Tuning a minibinder against a 2'-5' RNA ligase family protein

The target is a 2'-5' RNA ligase family protein from Gammaproteobacteria. Its site is mostly loops and strands, with hydrophobic patches among several arginines. All structures and outcomes here are model predictions, not experimental results.

Target sequence: MPLGGLIMMAKPPPAVRSAMEAAVDHAGLSDRLVSALFAPERWHQLLSGIHEDTPRTLETLIGVGNAIVADPVLMRFDRISSSGGELCSFLTHGEPPGFADLLSSVRSAMKAHGLDLPFRNRPQVTISYRAPTDLPSIQIEPVEWVLNSYVLVRRQGNPFKYEELKRWRLRPRRKVG

Starting binder, 63 residues: LSEKAKRVFEEVRSALNLGNGFMSKADLKLLFSIVKKSGLSRDESDFIIDWFLANYGSDSLFQ

Backbone model:
């Protein structure tokens, strides 16, 4: 298994990222996490599992990206929490309306293109894999993000970076007219 | 991925109970414990963590 992969994800736009950075600072986590805090340009919402980085899989995932149809999703993050282990993430209160439908659209597009790799993504943006294990849930001033675009990235692990390969805007569903 | 990292990956996959797909709090603790004890580089450790989180997710949303 290679140290990289191909992934569908959504990246917070600059204004949303700035609000997330401010929330981390206000919560005191910049000081507490220091080098354990992921660089903000790496923060993202996962929309798929990790796929093998081959030319055929890349071509297939581009086709998947072209086929996704879903409404934009309002991501409203109201806390930063450690879920277990050393994982620390922005979390929503419950599941945002439309998030499950977005993932269902991705799964359907992948299945239609012959990709049956299971994946289950939560509405979350991870900021560290090395947070204190007893970190309590921290309520924050809500950060709102209208998730209306997604990207195919290449994850390369030396040091690990995300290379944007293709970007799409979500196409809202329309009734037959 | 080094041969050591491949063995650690398989150790995690064998140890986790991934029936319905989301990693429980206990699964997450076990994932991090195995990876931390392994002595892998940060890059390989983070890849293994990335892989399991991307494919299975955390159960924290529903608790």
């Amino acid at each position: 298994m290679p140290l990289g992969g191909l992934i569908m994800m959504a990246k917070p736009p600059p204004a949303v990222r700035s609000a997330m950075e401010a929330a981390v600072d206000h919560a005191g986590l910049s000081d507490r996490l220091v080098s354990a805090l992921f660089a903000p340009e790496r923060w993202h919402q996962l929309l798929s599992g990790i796929h093998e980085d081959t030319p055929r899989t890349l071509e297939t995932l581009i086709g998947v990206g072209n086929a996704i149809v879903a409404d934009p999703v309002l991501m409203r993050f109201d806390r930063i929490s450690s879920s277990g282990g050393e994982l620390c993430s922005f979390l929503t209160h419950g599941e945002p309306p439309g998030f499950a439908d977005l993932l269902s659209s991705v799964r359907s597009a992948m299945k239609a293109h012959g990709l049956d790799l299971p994946f289950r993504n939560r509405p979350q943006v991870t900021i560290s894999y090395r947070a204190p294990t007893d970190l309590p849930s921290i309520q924050i001033e809500p950060v709102e993000w209208v998730l209306n675009s997604y990207v195919l990235v290449r994850r390369q692990g030396n040091p690990f970076k995300y290379e944007e390969l293709k970007r799409w805007r979500l196409r809202p569903r329309r009734k037959v007219g | 991925l080094s041969e050591k990292a491949k063995r650690v990956f398989e150790e995690v996959r064998s140890a986790l109970n991934l029936g319905n797909g989301f990693m429980s709090k206990a699964d997450l603790k076990l994932l991090f414990s195995i990876v931390k004890k392994s002595g892998l580089s940060r890059d390989e450790s983070d890849f293994i963590i990335d892989w399991f989180l991307a494919n299975y997710g955390s159960d924290s949303l529903f608790q």

The binder lays its third helix across the target's Ile50, Tyr129 and Arg155, while its second helix meets the loop around the target's Glu86. Each step modifies the best design so far, the template, and is compared with it. Changes always refer to binder residues.

Step 1, Phe32Tyr/Phe62Gln, is predicted to lower affinity. Phe32, in the second helix, rests against the target's Gly85, Glu86, Leu87 and Tyr129. Tyrosine hydrogen-bonds to the Tyr129 backbone but keeps only the Glu86 packing. Gln62, in the binder's tail, adds contacts with the target's Leu91 and Gln124. Lost ring packing may outweigh these gains, though the two changes can't be separated. The template stays.

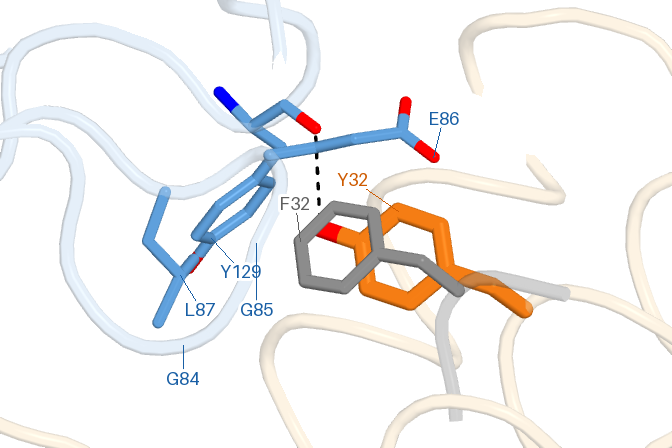
Phe32Tyr near the target's Glu86, Leu87 and Tyr129, with the old side chain gray, the new one orange and target residues blue. Throughout, dashed lines are the polar contacts of just the one model drawn; only those that persist from model to model count as bonds in the text.

Step 2, Lys25Gln/Glu44Ala, is expected to bind on par with the template. Either residue at 25 only grazes the target's Ser83 and Gly84, and alanine at 44 gives up a contact with the target's Leu3. Both positions seem peripheral, and neither change is kept.

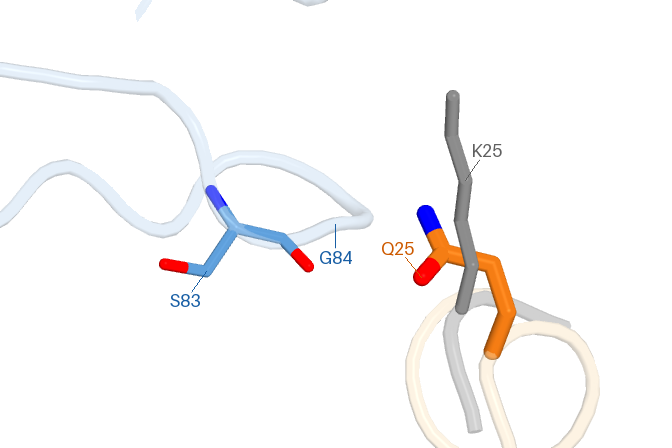
Lys25Gln beside the target's Ser83 and Gly84.

Step 3, Leu28Asn/Asp50Val, has an unfavorable predicted effect on binding. Asn28 hydrogen-bonds to the target's Ser83 backbone but loses leucine's contact with Leu87. Asp50, in the third helix, has a salt bridge to the target's Arg155 and a hydrogen bond to Tyr129; valine makes neither and simply touches Ile50 and Arg155. Either loss could be responsible, and the pair is dropped.

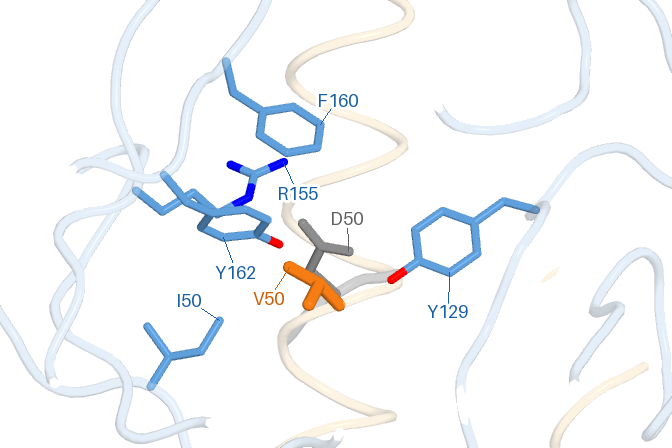
Asp50Val among the target's Ile50, Tyr129 and Arg155.

In step 4, with Ala54Leu/Tyr56Glu, modelled binding is severely impaired. Ala54 sits against the target's Gly49 and Ile50. Leucine also reaches the target's Leu46, but the hydrogen bonds from position 54 to Asn121 and from the binder's Asn55 to the target's Ile50 backbone disappear. Tyr56 has hardly any contact to lose, so I suspect crowding at 54. The template is unchanged.

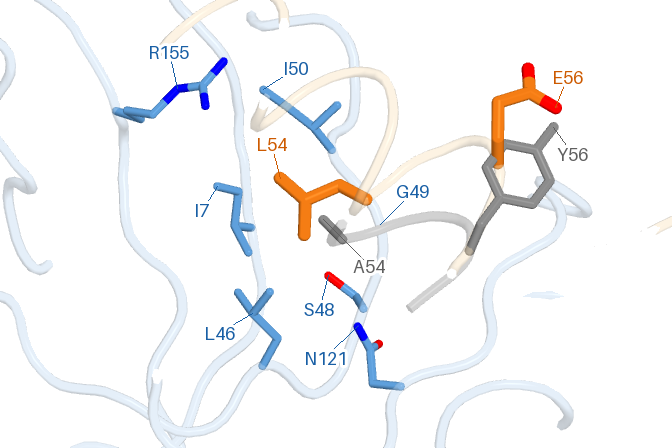
Ala54Leu/Tyr56Glu with the target's Leu46, Gly49, Ile50 and Asn121.

In step 5, Phe22Arg/Leu53Glu is computed to be neutral for binding. Arg22, in a loop, hydrogen-bonds to the target's Arg120 backbone but brings positive charge close to Arg120 and Arg122. Glu53 retains leucine's contact with the target's Leu87 and adds hydrogen bonds to Thr126 and Tyr129. The new bonds may just offset the repulsion and the cost of taking a carboxylate out of water. Neither is adopted.

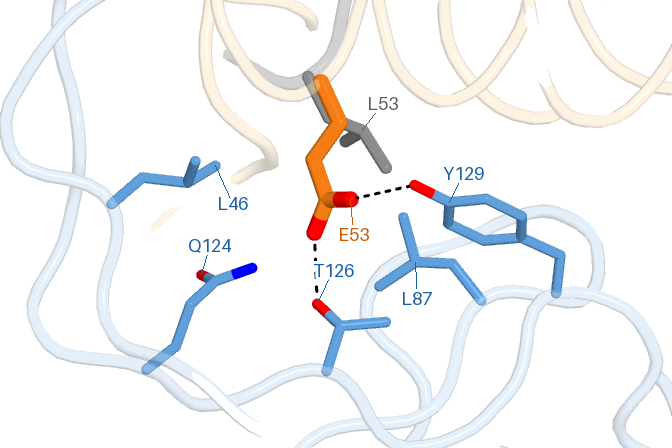
Leu53Glu near the target's Leu87, Thr126 and Tyr129.

If the binder acquires Ser60Lys/Leu61Ala in step 6, the complex is expected to be about as stable as before. Ser60 only brushes the target, while Leu61 lies against its Arg122 and Pro123. Neither replacement makes a lasting contact, which suggests this part of the tail contributes little. The template stands.

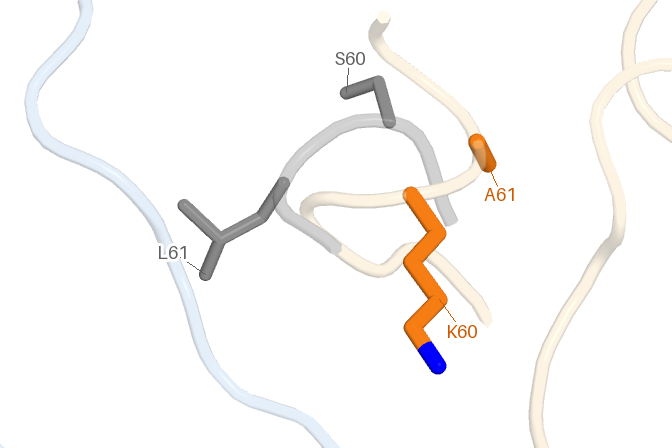
Leu61Ala and Ser60Lys, with the old binder laid onto the new pose and no target residue close enough to draw.

Step 7, Tyr56Trp/Phe62Glu, is predicted to preserve affinity. Trp56 finds no steady partner, and Glu62 gives up phenylalanine's packing on the target's Arg122 without forming a salt bridge. An acid on a presumably mobile tail doesn't automatically pair with a nearby arginine. These changes are left behind.

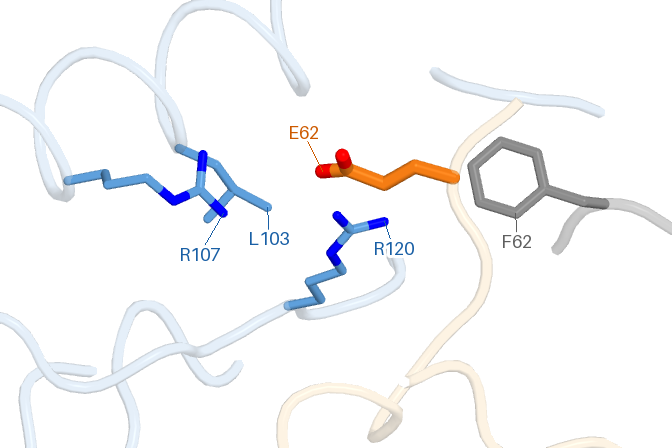
Phe62Glu with the target's Leu103, Arg107 and Arg120, the old binder laid onto the new pose.

Step 8, Phe9Leu/Ser60Gln, gives a binder modelled as about as tight as the template. Position 9, in the first helix, has no steady target contact with either residue. The longer Gln60 hydrogen-bonds to the target's Ser83, but a bond at the rim probably gains little over one to water. The template stays.

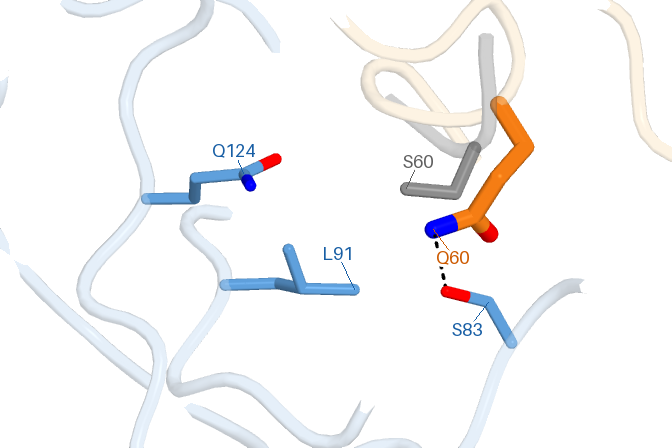
Ser60Gln near the target's Ser83, Leu91 and Gln124.

Step 9, Leu1Tyr/Asp50Phe, has a neutral predicted effect. Tyr1 still touches the target's Met1 and Leu3, though a backbone hydrogen bond goes. Phe50 trades aspartate's polar bonds for packing against the target's Ile7, Leu46, Ile50 and Arg155. This spot has both greasy and charged walls, so a large ring may recover what the lost salt bridge costs, where the smaller valine may not. Nothing is carried forward.

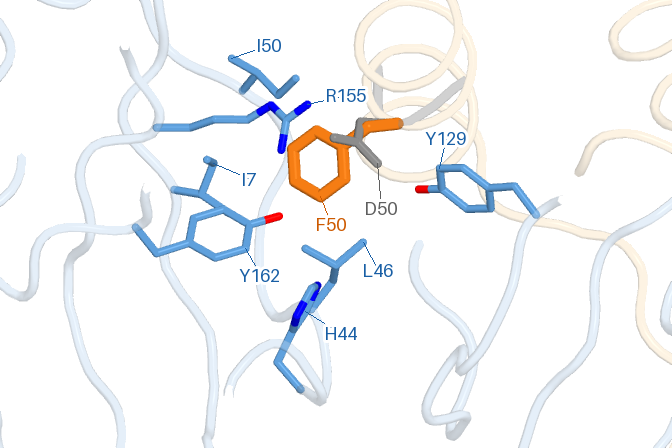
Asp50Phe among the target's Ile7, Leu46, Ile50 and Arg155.

In step 10, with Phe9Met/Leu28Met, computed binding is preserved. Met9 stays off the target. Met28 loses the target's Ser83 but keeps Gly84 and Leu87, so a similar hydrophobic side chain seems able to do leucine's job. The template is retained.

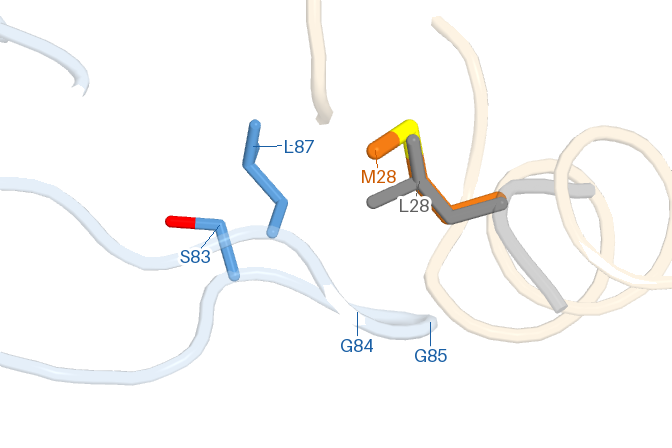
Leu28Met beside the target's Gly84 and Leu87.

In step 11, Lys25Thr/Asp46Tyr is predicted to be detrimental. Thr25 loses only a glancing contact. Asp46, in the third helix, forms a salt bridge with the target's Arg130. Tyrosine reduces that to a hydrogen bond while adding packing on the target's Phe38 and Phe160. The lost charge is the likelier cause, especially as the binder's own Arg42 lies close to the target's Arg130. The pair is discarded.

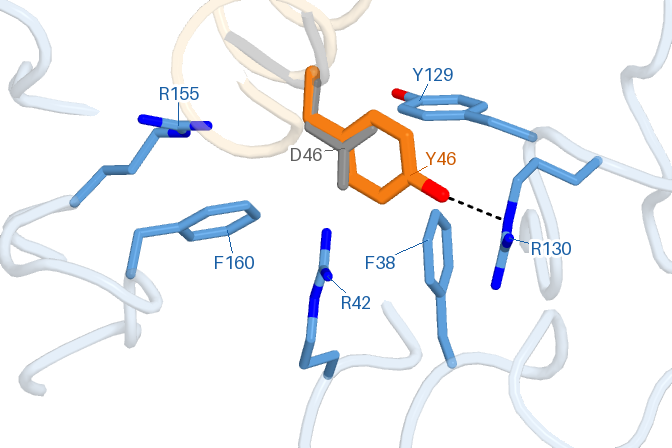
Asp46Tyr among the target's Phe38, Tyr129, Arg130 and Phe160.

Given Phe22Tyr/Ala54Leu in step 12, the modelled complex is much less stable. Tyr22 keeps the target's Arg120 but loses Arg122. Leu54 contacts the target's Ile7, Leu46 and Ile50, while the binder's Trp51 and Asn55 both lose their hold on that isoleucine. Two large drops now share Ala54Leu, which suggests that bulk here keeps the helix from seating properly. The template stays.

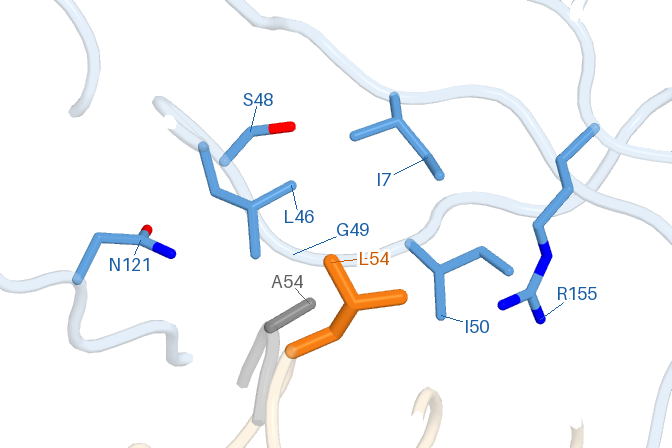
Ala54Leu near the target's Ile7, Leu46, Gly49 and Ile50.

Step 13, Leu61Pro/Phe62Leu, comes out as affinity-preserving in the prediction. Both positions let go of the target's Arg122, and Pro61 touches Leu91 instead. Once more the tail appears to rearrange at little cost, and neither change is kept.

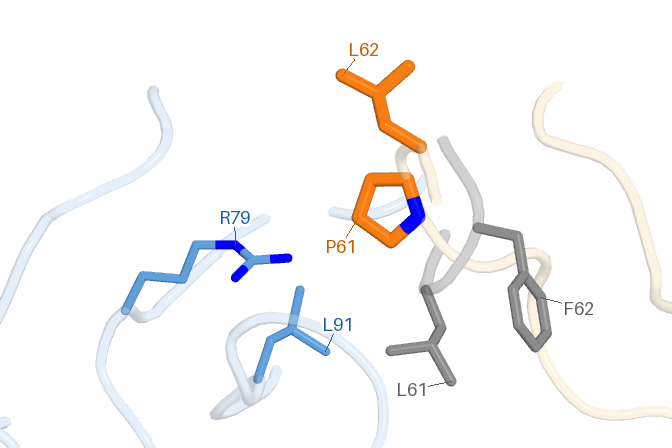
Leu61Pro/Phe62Leu with the target's Arg79 and Leu91, the old binder laid onto the new pose.

Step 14, Phe9Leu/Phe32Tyr, is predicted to bind more loosely than the template. The binder shifts on the target, and Leu9 now touches the target's Leu3. Tyr32 again bonds to the target's Tyr129 backbone and again loses Gly85 and Leu87. Since Phe9Leu is tolerated in step 8, suspicion falls on the added hydroxyl, which may pull the ring out of place. The pair is dropped.

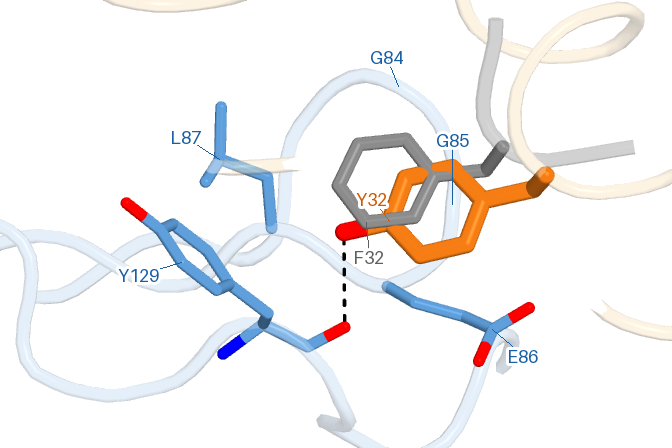
Phe32Tyr beside the target's Gly85, Glu86, Leu87 and Tyr129.

Step 15, Phe32Leu/Phe47Tyr, is computed to be unfavorable for binding. Leu32 merely skims the target's Glu86, giving up the ring's broad packing. Tyr47, in the third helix, loses the target's Met1 but gains Phe160 and hydrogen bonds to the Leu3 and Gly4 backbone. Its own effect isn't isolated, but every replacement of Phe32 has come with a predicted loss. The template stands.

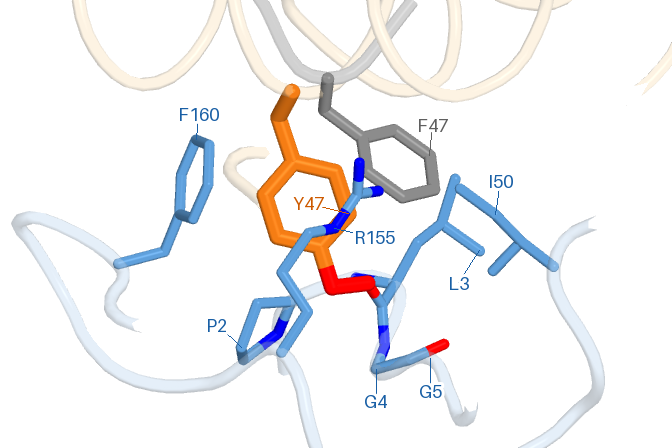
Phe47Tyr near the target's Leu3, Gly4, Arg155 and Phe160.

In step 16, with Leu1Met/Asp50Glu, predicted binding is improved. The binder's new Met1 touches only the target's Met1, less than leucine does. Glu50 keeps the salt bridge to the target's Arg155, hydrogen-bonds to Tyr162 in place of Tyr129, and packs on Ile50 and both tyrosines. The extra methylene plausibly lets one side chain supply both charge and packing, although the changes aren't tested apart. Both go into the new template.

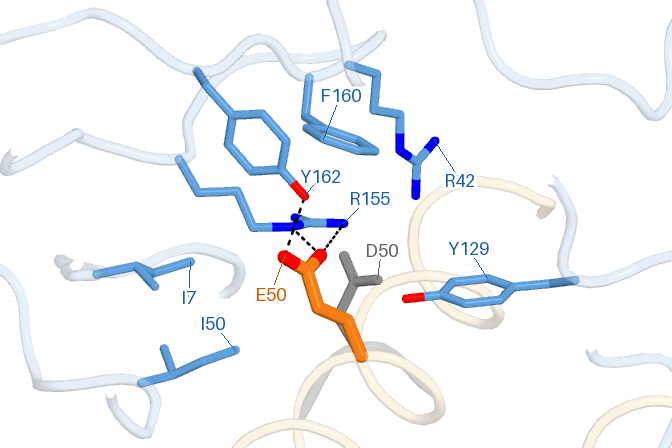
Asp50Glu among the target's Ile50, Tyr129, Arg155 and Tyr162.

In step 17, Phe9Tyr/Ser58Asn is predicted to be beneficial. Position 9 touches the target's Met1 in the current template and still does as tyrosine, while position 58, in the tail, barely meets the target either way. These contacts don't explain the gain. Elsewhere, the binder's Glu50 adds a salt bridge to the target's Arg42 and its Trp51 reaches the target's Pro2, so the effect may be indirect. Both changes join the template.

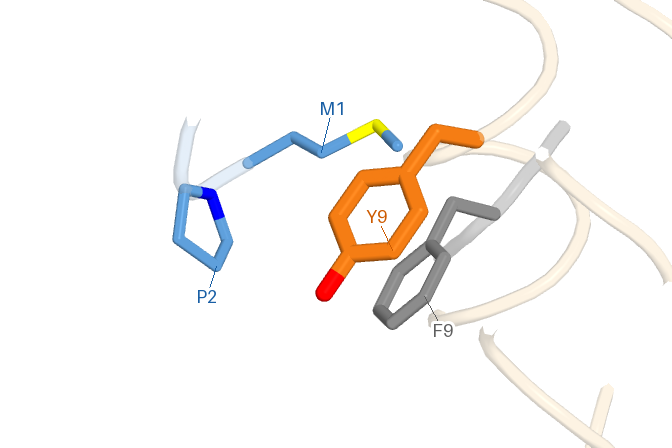
Phe9Tyr beside the target's Met1 and Pro2.

If the binder takes on Asp46Ile/Asp59Ala in step 18, the complex is expected to be less stable. Asp46 now bridges the target's Arg42 and Arg130. Isoleucine swaps both salt bridges for packing on Phe38 and Phe160, and the binder's Glu50 also loses the target's Arg42. Ala59 replaces faint contacts with packing on the target's Arg122. As in step 11, added hydrophobic contact seems not to repay the lost charge at 46, and the template stays.

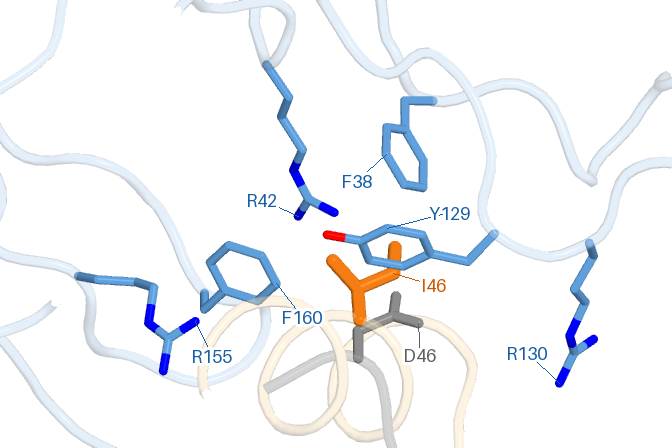
Asp46Ile among the target's Phe38, Arg42, Arg130 and Phe160.

The best design is the one from step 17, carrying Leu1Met/Phe9Tyr/Asp50Glu/Ser58Asn. It is predicted to bind far better than the starting binder, with a confidently modelled interface.

Final sequence: MSEKAKRVYEEVRSALNLGNGFMSKADLKLLFSIVKKSGLSRDESDFIIEWFLANYGNDSLFQ

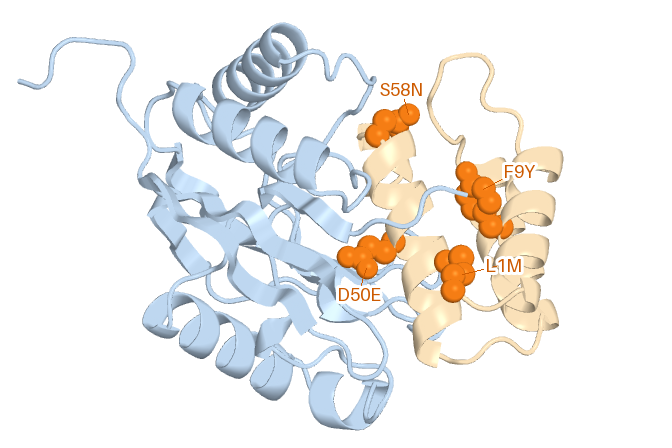
The final complex, with the target pale blue, the binder pale orange and side chains that differ from the start as orange spheres.

The predictions favor a third helix that presents two acids: Asp46 toward the target's Arg42 and Arg130, and Glu50 toward its Arg42, Arg155 and Tyr162. They favor a small alanine at 54 against the target's Gly49 and Ile50, with the binder's Asn55 bonded to the Ile50 backbone, and phenylalanine at 32 against the target's Glu86, Leu87 and Tyr129. The binder's Phe47, Ile49, Trp51 and Leu53 supply the surrounding packing, though 53 also accepts glutamate in the one pairing tried. Positions 60 to 62 appear tolerant. Since all changes come in pairs, each attribution is an inference, but the clearest things to avoid are bulk at 54, an uncharged residue at 46, and tyrosine or leucine at 32.